# Arylformamidase and a 64-Residue Minibinder: Predicting the Effect of Each Substitution

Target, arylformamidase (possibly one domain of it): MKATIEYNSRKIEIDVSKPIDISIAIDVSKQNVNAWYLDDPKIFPEEVDGENISVENGAVVNFNSIHFNPHSHITHTECVGHITEKVHSVNQNLKHYFHLAELITIAPIEVDGDLVIATKQLKMALRNKKRDAVVIRTLPNLTDKKSMKYSNTNPTYLLEETAVFLKEKGIKHLLVDLPSVDKEKDEGKLLAHNAFWNTDGALRMDATITEFIYVPNEVTDGEYLLNLMVAPFENDATPSKPILYKINK

Starting design, a minibinder: MSRFLEKLDEETLDFLVHQLGQMAKYGDEELMRAYIAYLAEFLGSDDEDEVLAFFREVMEERRR

Predicted starting complex, target first:
Amino acid sequence: MKATIEYNSRKIEIDVSKPIDISIAIDVSKQNVNAWYLDDPKIFPEEVDGENISVENGAVVNFNSIHFNPHSHITHTECVGHITEKVHSVNQNLKHYFHLAELITIAPIEVDGDLVIATKQLKMALRNKKRDAVVIRTLPNLTDKKSMKYSNTNPTYLLEETAVFLKEKGIKHLLVDLPSVDKEKDEGKLLAHNAFWNTDGALRMDATITEFIYVPNEVTDGEYLLNLMVAPFENDATPSKPILYKINK
Amino acid sequence: MSRFLEKLDEETLDFLVHQLGQMAKYGDEELMRAYIAYLAEFLGSDDEDEVLAFFREVMEERRR
């Protein structure tokens, strides 16, 4: 099913029947992705008078509750409220869901024992391109990312200057296959988050960071139309299901 | 050297060699082929094997 969208005076054609899903799901029947020293998520039937509400138990419906943290267990989208004292909701701040995106594969470099994403690694891919979103696939790109236990592993992160570059390039939506854009143990500095959201100046209220994506290996670097749809939580972070569409020419 | 050197400065070439080296290290053929296709388009080539051969040559020379 083809759709044509006018985006910044450009006509873009996509096949809406060919979504590229880059989300990681909660699946309690398997090993779930996990970070930030929390227990795994739970999906469990609600209980009435000591009895689980499930069709298997003779109820007319299944009636499960889910216990999870967006930052630890699932692909999630964050707004400035993640790091500000004043409450800000991603459900309120994110008002446009389709974005012209660049998929960029990055082999992290080693700096002082850490693996990092440096500014130079993004400059080549972005050059003079105009994009609202950047999707970063890091190497190695093993399917283990969908189930990894990240706590105490010092995962790859963005240098502060890399986040500054993305902000100055006008990127509003940053998507990474990492548990965070910042170093795991950073003494609360949050250098990349602060730089990307411009917290020392005018806050970038419509800018978002999406973490825990997974981009399959067959997806080629380059230009896509991103659908960045979020769950309607009045919270600073919420589950999301980012979808890429190949742009037909 | 190939005509591709005229399109790449040294910093870009270093970056690409690092990328391809890491892909080769982890044995990810599917990602490598997708990345070579991207590089071929970026370099204005319709011959992915030529692009791969170019980078193999550059990587071999940098070992010296």

Arylformamidase is an enzyme of tryptophan breakdown. Every structure and every outcome below is computed, not measured, so experiments could disagree with them.

The binder meets the target mainly through helix 2 and helix 3. In the starting design, helix 2 lies along a largely nonpolar stretch of the target. Phe15 rests against target Gln121, Thr12 and Leu16 against Met124, Met23 against Leu139, and Tyr26 against Pro140. Its Gln19 hydrogen-bonds to the backbone of target Thr105 and Ala107, and Glu11 forms a salt bridge with target Lys120. Helix 3 faces a more polar region: Leu31 sits by target Arg137 and Asn217, Glu30 by Glu218, Ala34 by Thr220, and Tyr35 and Tyr38 by Asp221. Phe42 lies against Met124 and Arg127. In the loop between the helices, Asp28 hydrogen-bonds to target Asn217.

Each design below is compared with the best design so far.

## 1. F15I

What happens when the aromatic ring at position 15, in helix 2, gives way to a smaller, branched aliphatic side chain?

Result: The substitution is predicted to improve binding, and this becomes the best design so far. Phe15 packs against target Gln121; Ile15 packs against Lys120 and Met124 instead. A compact nonpolar side chain probably suits Met124 and the aliphatic part of Lys120 better than a ring does.

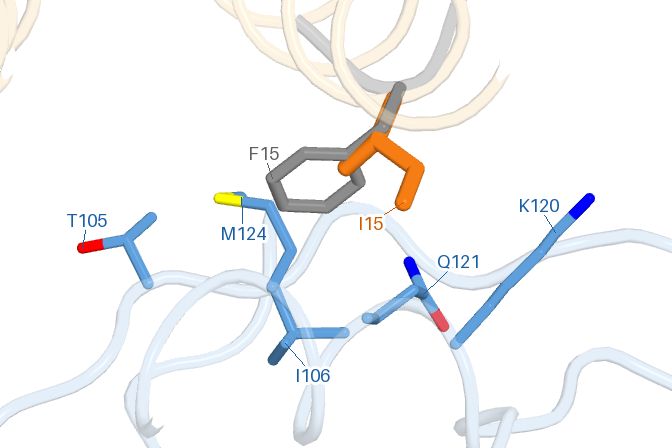
F15I in close-up, with the old side chain in gray, the new one in orange and target residues including Lys120, Gln121 and Met124 in blue. Each close-up shows one of several predicted models, with close polar atoms joined by dashes; the description keeps to bonds found in a majority of the models.

## 2. F42Y

Position 42 is near the end of helix 3. Does adding a hydroxyl group to its ring help?

Result: Predicted binding is unchanged, and the best design so far stays as it was. Both rings pack against target Arg127, and Tyr42 adds a hydrogen bond to the backbone of Met124. The extra bond does not show up as a gain, perhaps because a polar group must give up water to form it.

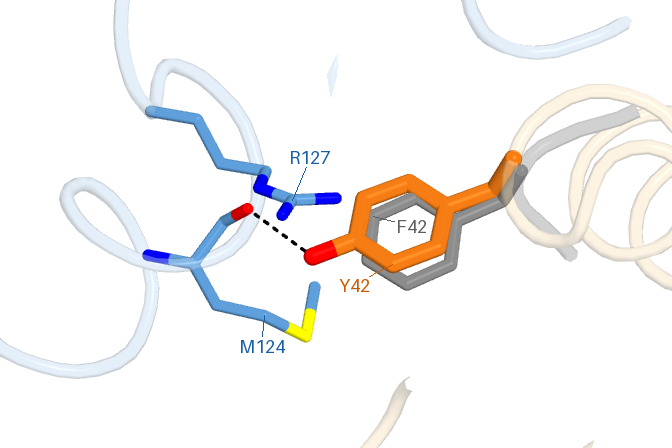
F42Y in close-up, with target residues Met124 and Arg127.

## 3. A34S

Serine is barely larger than alanine, but polar. What does it do at position 34, in the middle of helix 3?

Result: Computed binding stays level, so Ala34 is kept. Ser34 packs against target Thr220 just as Ala34 does, and it forms no hydrogen bond with the target. With the contact preserved and nothing polar gained, a flat outcome is reasonable.

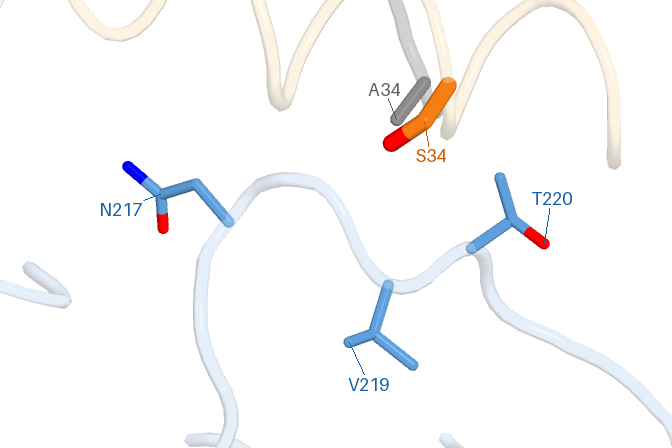
A34S in close-up, with target residues Asn217, Val219 and Thr220.

## 4. E30K and A34D

Two substitutions in helix 3 change charge: position 30 goes from negative to positive, and position 34 from neutral to negative. What is their joint effect?

Result: The design scores about the same as the best design so far, which is not replaced. Glu30 sits close to target Glu218, a like-charge pairing that Lys30 removes while still packing there. Asp34 keeps the contact with Thr220. Relieving the repulsion brings no visible benefit, though a cost from Asp34 could be hiding one.

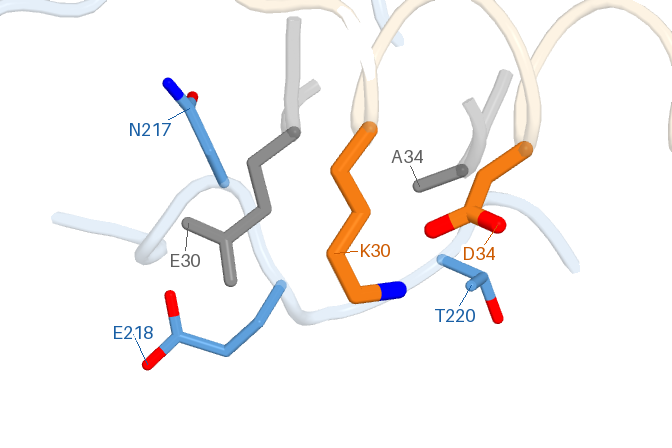
E30K and A34D in close-up, with target residues Asn217, Glu218 and Thr220.

## 5. L31K

Leu31 is a nonpolar residue in helix 3. Can a long, positively charged side chain take its place?

Result: This design is far inferior by the score, and Leu31 stays. Leu31 packs against target Asn217. Lys31 keeps that contact and even hydrogen-bonds to Asn217, but it brings a positive charge close to target Arg137. Repulsion between the two, along with the cost of burying a charge, probably outweighs the new bond.

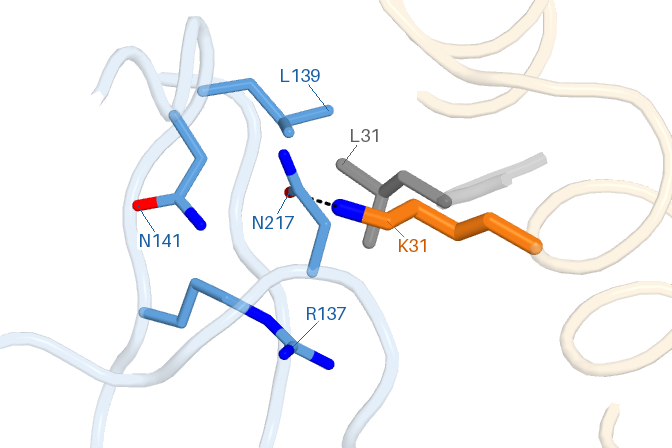
L31K in close-up, with target residues Arg137, Leu139, Asn141 and Asn217.

## 6. L16F, E30R and L31I

Here position 16 in helix 2 gains a ring, position 30 switches to a positive charge, and position 31 remains aliphatic but changes shape. Does the trio help?

Result: Predicted binding is essentially the same, and none of the three is carried forward. Phe16 still packs against target Met124, and Arg30 still packs against Glu218, now with opposite charge. Ile31 touches Thr105, Arg137 and Asn217. Elsewhere, Met23 loses Leu139 while Tyr35 and Tyr38 lose Asp221, so gains and losses may cancel.

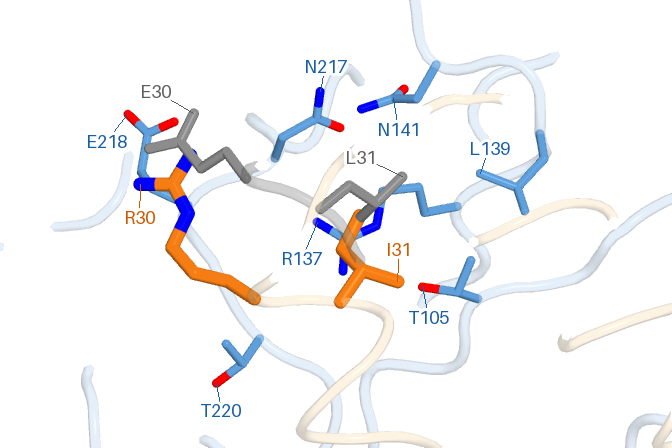
E30R and L31I in close-up, with target residues including Arg137, Asn217 and Glu218.

## 7. E11Y and F42A

One substitution puts a ring in place of a negative charge at position 11, in helix 2; the other trims the ring at position 42 down to a methyl group. How does the pair fare?

Result: The design is predicted to bind much worse, and the best design so far stands. Before the change, Glu11 packs against target Lys120 and Phe42 against Arg127. Afterwards the model cannot place the binder reliably, so no new contacts can be read. Losing a negative charge beside a lysine and a large ring beside an arginine could each contribute, but the pair cannot be separated.

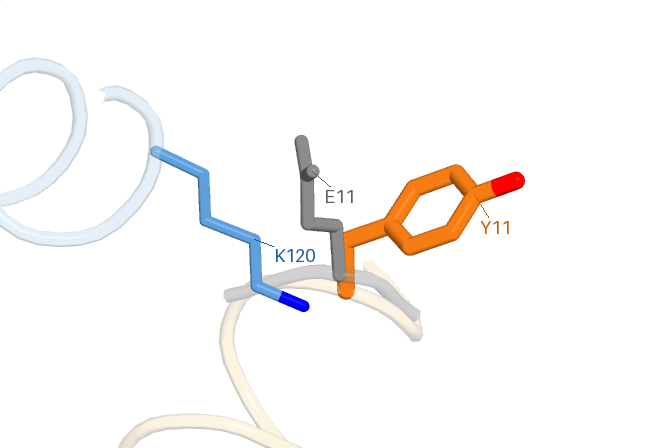
E11Y in close-up, with target residue Lys120.

## 8. I15F and Y26R

This design returns position 15 to phenylalanine and places a positive charge at position 26, at the far end of helix 2. What follows?

Result: Computed binding goes down sharply, and both substitutions are dropped. Ile15 packs against target Lys120 and Met124, and Tyr26 against Pro140; the new design has no dependable placement on the target. Phe15 is already the weaker choice in the first comparison, but the size of this drop suggests that replacing Tyr26 with a charged side chain also hurts.

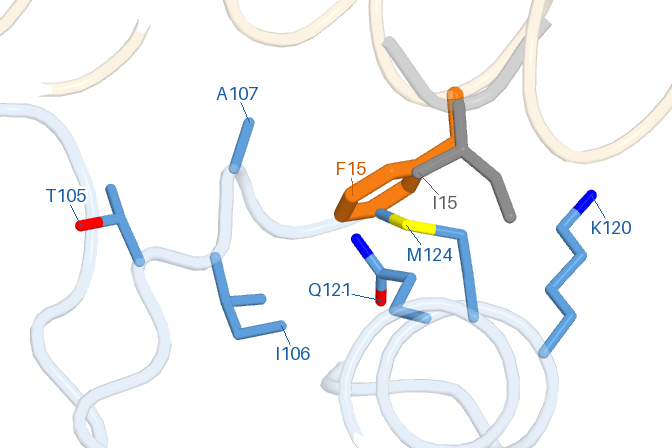
I15F in close-up, the variant laid onto the earlier design's pose, with target residues including Lys120, Gln121 and Met124.

## 9. T12V and Y35H

Position 12 in helix 2 becomes fully nonpolar, while position 35 in helix 3 swaps a large ring for a smaller, more polar one. Is this a better pair?

Result: The pair is predicted to impair binding, and the best design so far is retained. Val12 packs against target Met124 as Thr12 does. Tyr35 packs against Thr105 and Asp221, whereas His35 only grazes them. The smaller ring is the likelier culprit, although Gln19 also loses its bond to the Ala107 backbone and the two substitutions are not tested apart.

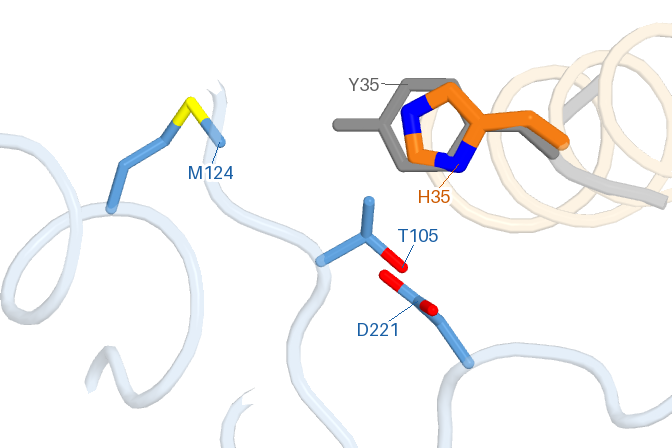
Y35H in close-up, with target residues Thr105, Met124 and Asp221.

## 10. Y26F, E30L and Y38M

Three side chains become less polar: position 26 in helix 2, and positions 30 and 38 in helix 3. Does more greasy surface pay off?

Result: The design is inferior by the score, and the best design so far remains in place. Phe26 keeps its packing on target Pro140. Leu30 has only a faint contact with Glu218, and Met38 gives up Asp221 for a slight touch on Met124. Nonpolar side chains probably suit these acidic neighbors poorly, but the blame cannot be divided among the three.

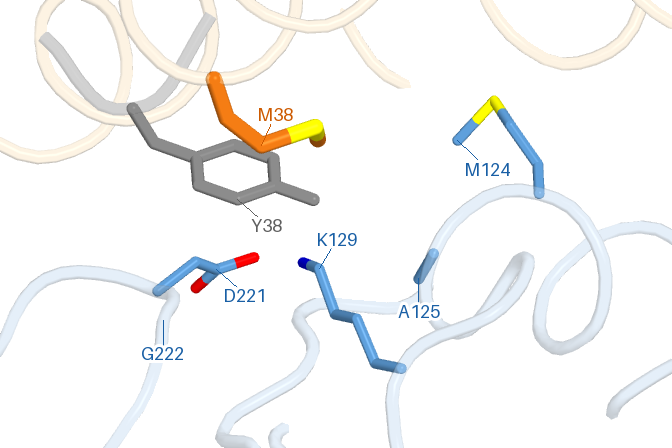
Y38M in close-up, with target residues including Met124, Asp221 and Gly222.

## 11. T12A, Q19N and F42Y

Positions 12 and 19 in helix 2 both receive shorter side chains, and tyrosine returns at position 42. What does the combination do?

Result: Predicted binding is improved, and all three substitutions enter the best design so far. Ala12 still packs against target Met124. Asn19 keeps the hydrogen bonds to the backbone of Thr105 and Ala107, and trades packing on Ile106 and Ala107 for packing on Leu139. Tyr42 again bonds to the Met124 backbone. Since F42Y alone changes nothing earlier, the gain probably needs T12A, Q19N or the combination.

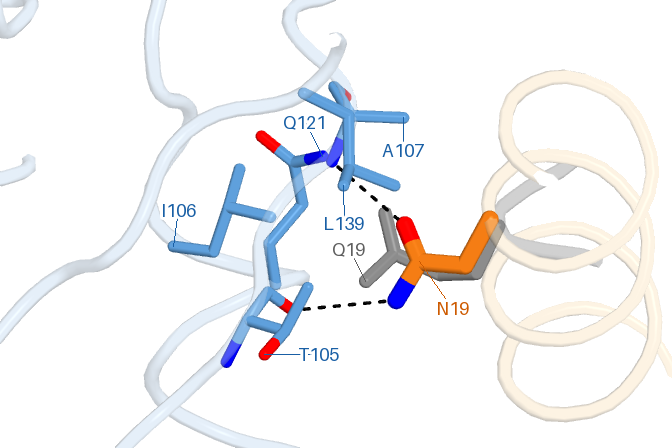
Q19N in close-up, with target residues including Thr105, Ala107 and Leu139.

## 12. E11D and E41L

Position 11 keeps its negative charge on a shorter side chain, while position 41, in helix 3, loses its charge altogether. Does either matter?

Result: Computed binding is no different, so both glutamates stay. Asp11 makes only a slight contact with target Lys120, where Glu11 packs. Leu41 gives up the salt bridge that Glu41 forms with Lys249 and settles on nothing steady. An exposed salt bridge often contributes little, which would fit.

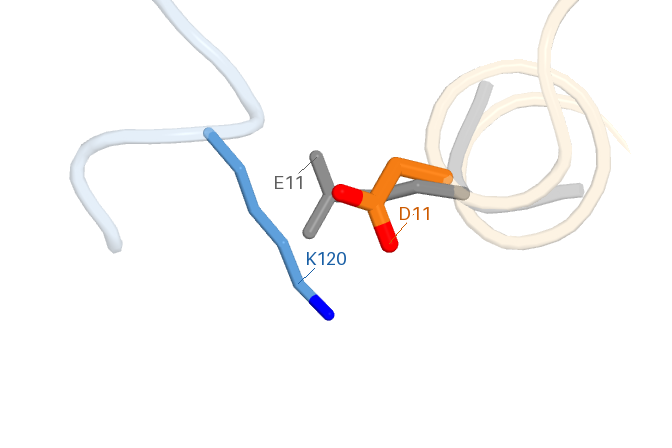
E11D in close-up, with target residue Lys120.

## 13. Q22V and D28Q

Position 22 in helix 2 turns nonpolar, and position 28 in the loop exchanges its charge for a longer, neutral side chain. How do they do together?

Result: The design is predicted to bind better and becomes the best design so far. Gln22 packs against target Ala107 and Leu139; Val22 keeps both and adds Pro140. Asp28 has only marginal contact with Asn141 and Asn217, while Gln28 packs against Pro140 and Asn141 and hydrogen-bonds to the Asn141 backbone. Both changes plausibly help, but their shares are unknown.

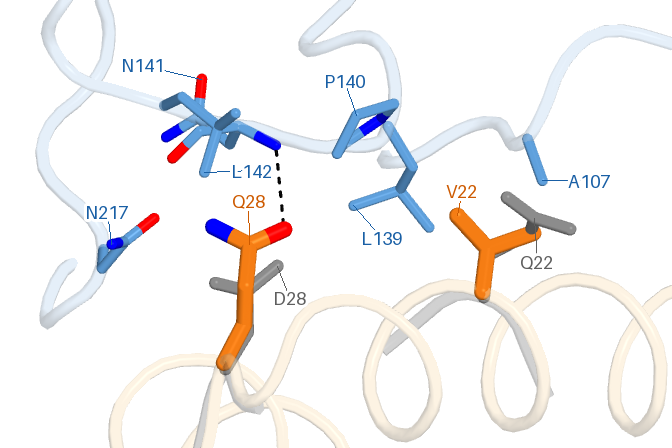
Q22V and D28Q in close-up, with target residues including Leu139, Pro140 and Asn141.

## 14. H18D

At position 18 in helix 2, a ring is replaced by a short, negatively charged side chain. What is the effect?

Result: Predicted binding holds steady, and His18 is kept. His18 packs against target Ala107 and hydrogen-bonds to the backbone of Pro108; Asp18 loses the bond and merely brushes Ala107. The contacts alone do not explain why this costs nothing, though Leu31 does gain packing on Arg137.

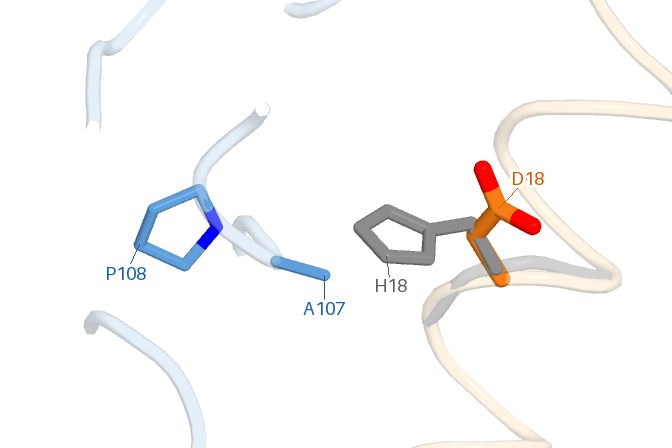
H18D in close-up, with target residues Ala107 and Pro108.

## 15. M23I and E41D

Position 23 in helix 2 swaps one nonpolar side chain for another, and position 41 keeps its charge but shortens. Is there anything to gain?

Result: The two designs score about equally, and the best design so far keeps Met23 and Glu41. Ile23 packs against target Leu139 just as Met23 does. Asp41 no longer reaches Lys249, so the salt bridge is lost, again without visible cost.

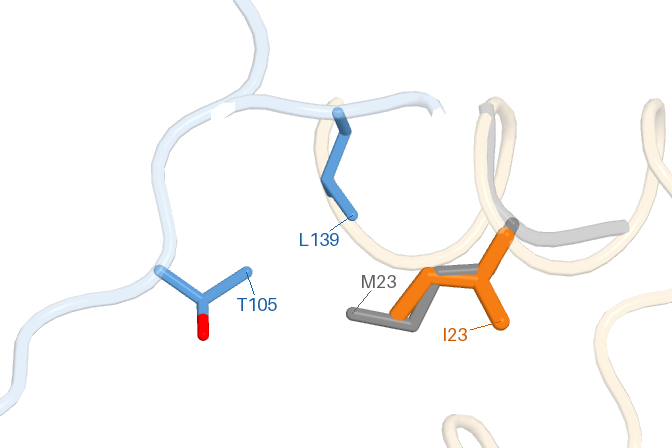
M23I in close-up, with target residues Thr105 and Leu139.

## The final design

The overall best is the design from section 13, carrying F15I, T12A, Q19N, F42Y, Q22V and D28Q. It is predicted to bind far better than the starting design.

Final design: MSRFLEKLDEEALDILVHNLGVMAKYGQEELMRAYIAYLAEYLGSDDEDEVLAFFREVMEERRR

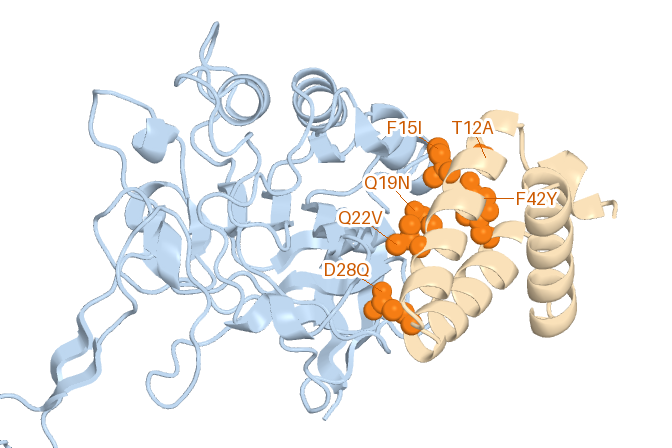
The whole final complex, with the target in pale blue, the binder in pale orange and the side chains that differ from the start as orange spheres.

## What this target wants from a binder

The predictions favor a helix 2 lined with compact nonpolar side chains. Ile15 is preferred to Phe15 beside target Lys120 and Met124, and Val22 suits Ala107, Leu139 and Pro140, though it is tested only alongside D28Q. Positions 16 and 23 accept more than one nonpolar side chain. Asn19 combines packing on Leu139 with hydrogen bonds to the target's backbone, and Gln28 does something similar at Asn141.

In helix 3, position 31 should stay aliphatic: leucine and isoleucine both serve, while lysine near Arg137 is the clearest single substitution to avoid. Tyrosines at 35 and 38, beside Asp221, look worth keeping, as does Tyr26 by Pro140, but the evidence comes from combined substitutions. An aromatic ring at 42 seems sensible near Arg127, with the same caution.

Other positions are forgiving. Position 34 takes alanine, serine or aspartate, and position 30 takes either charge, even next to Glu218. The Glu41 salt bridge and the His18 hydrogen bond both appear dispensable. A contact that looks good in a model is therefore not always one that the predictions reward.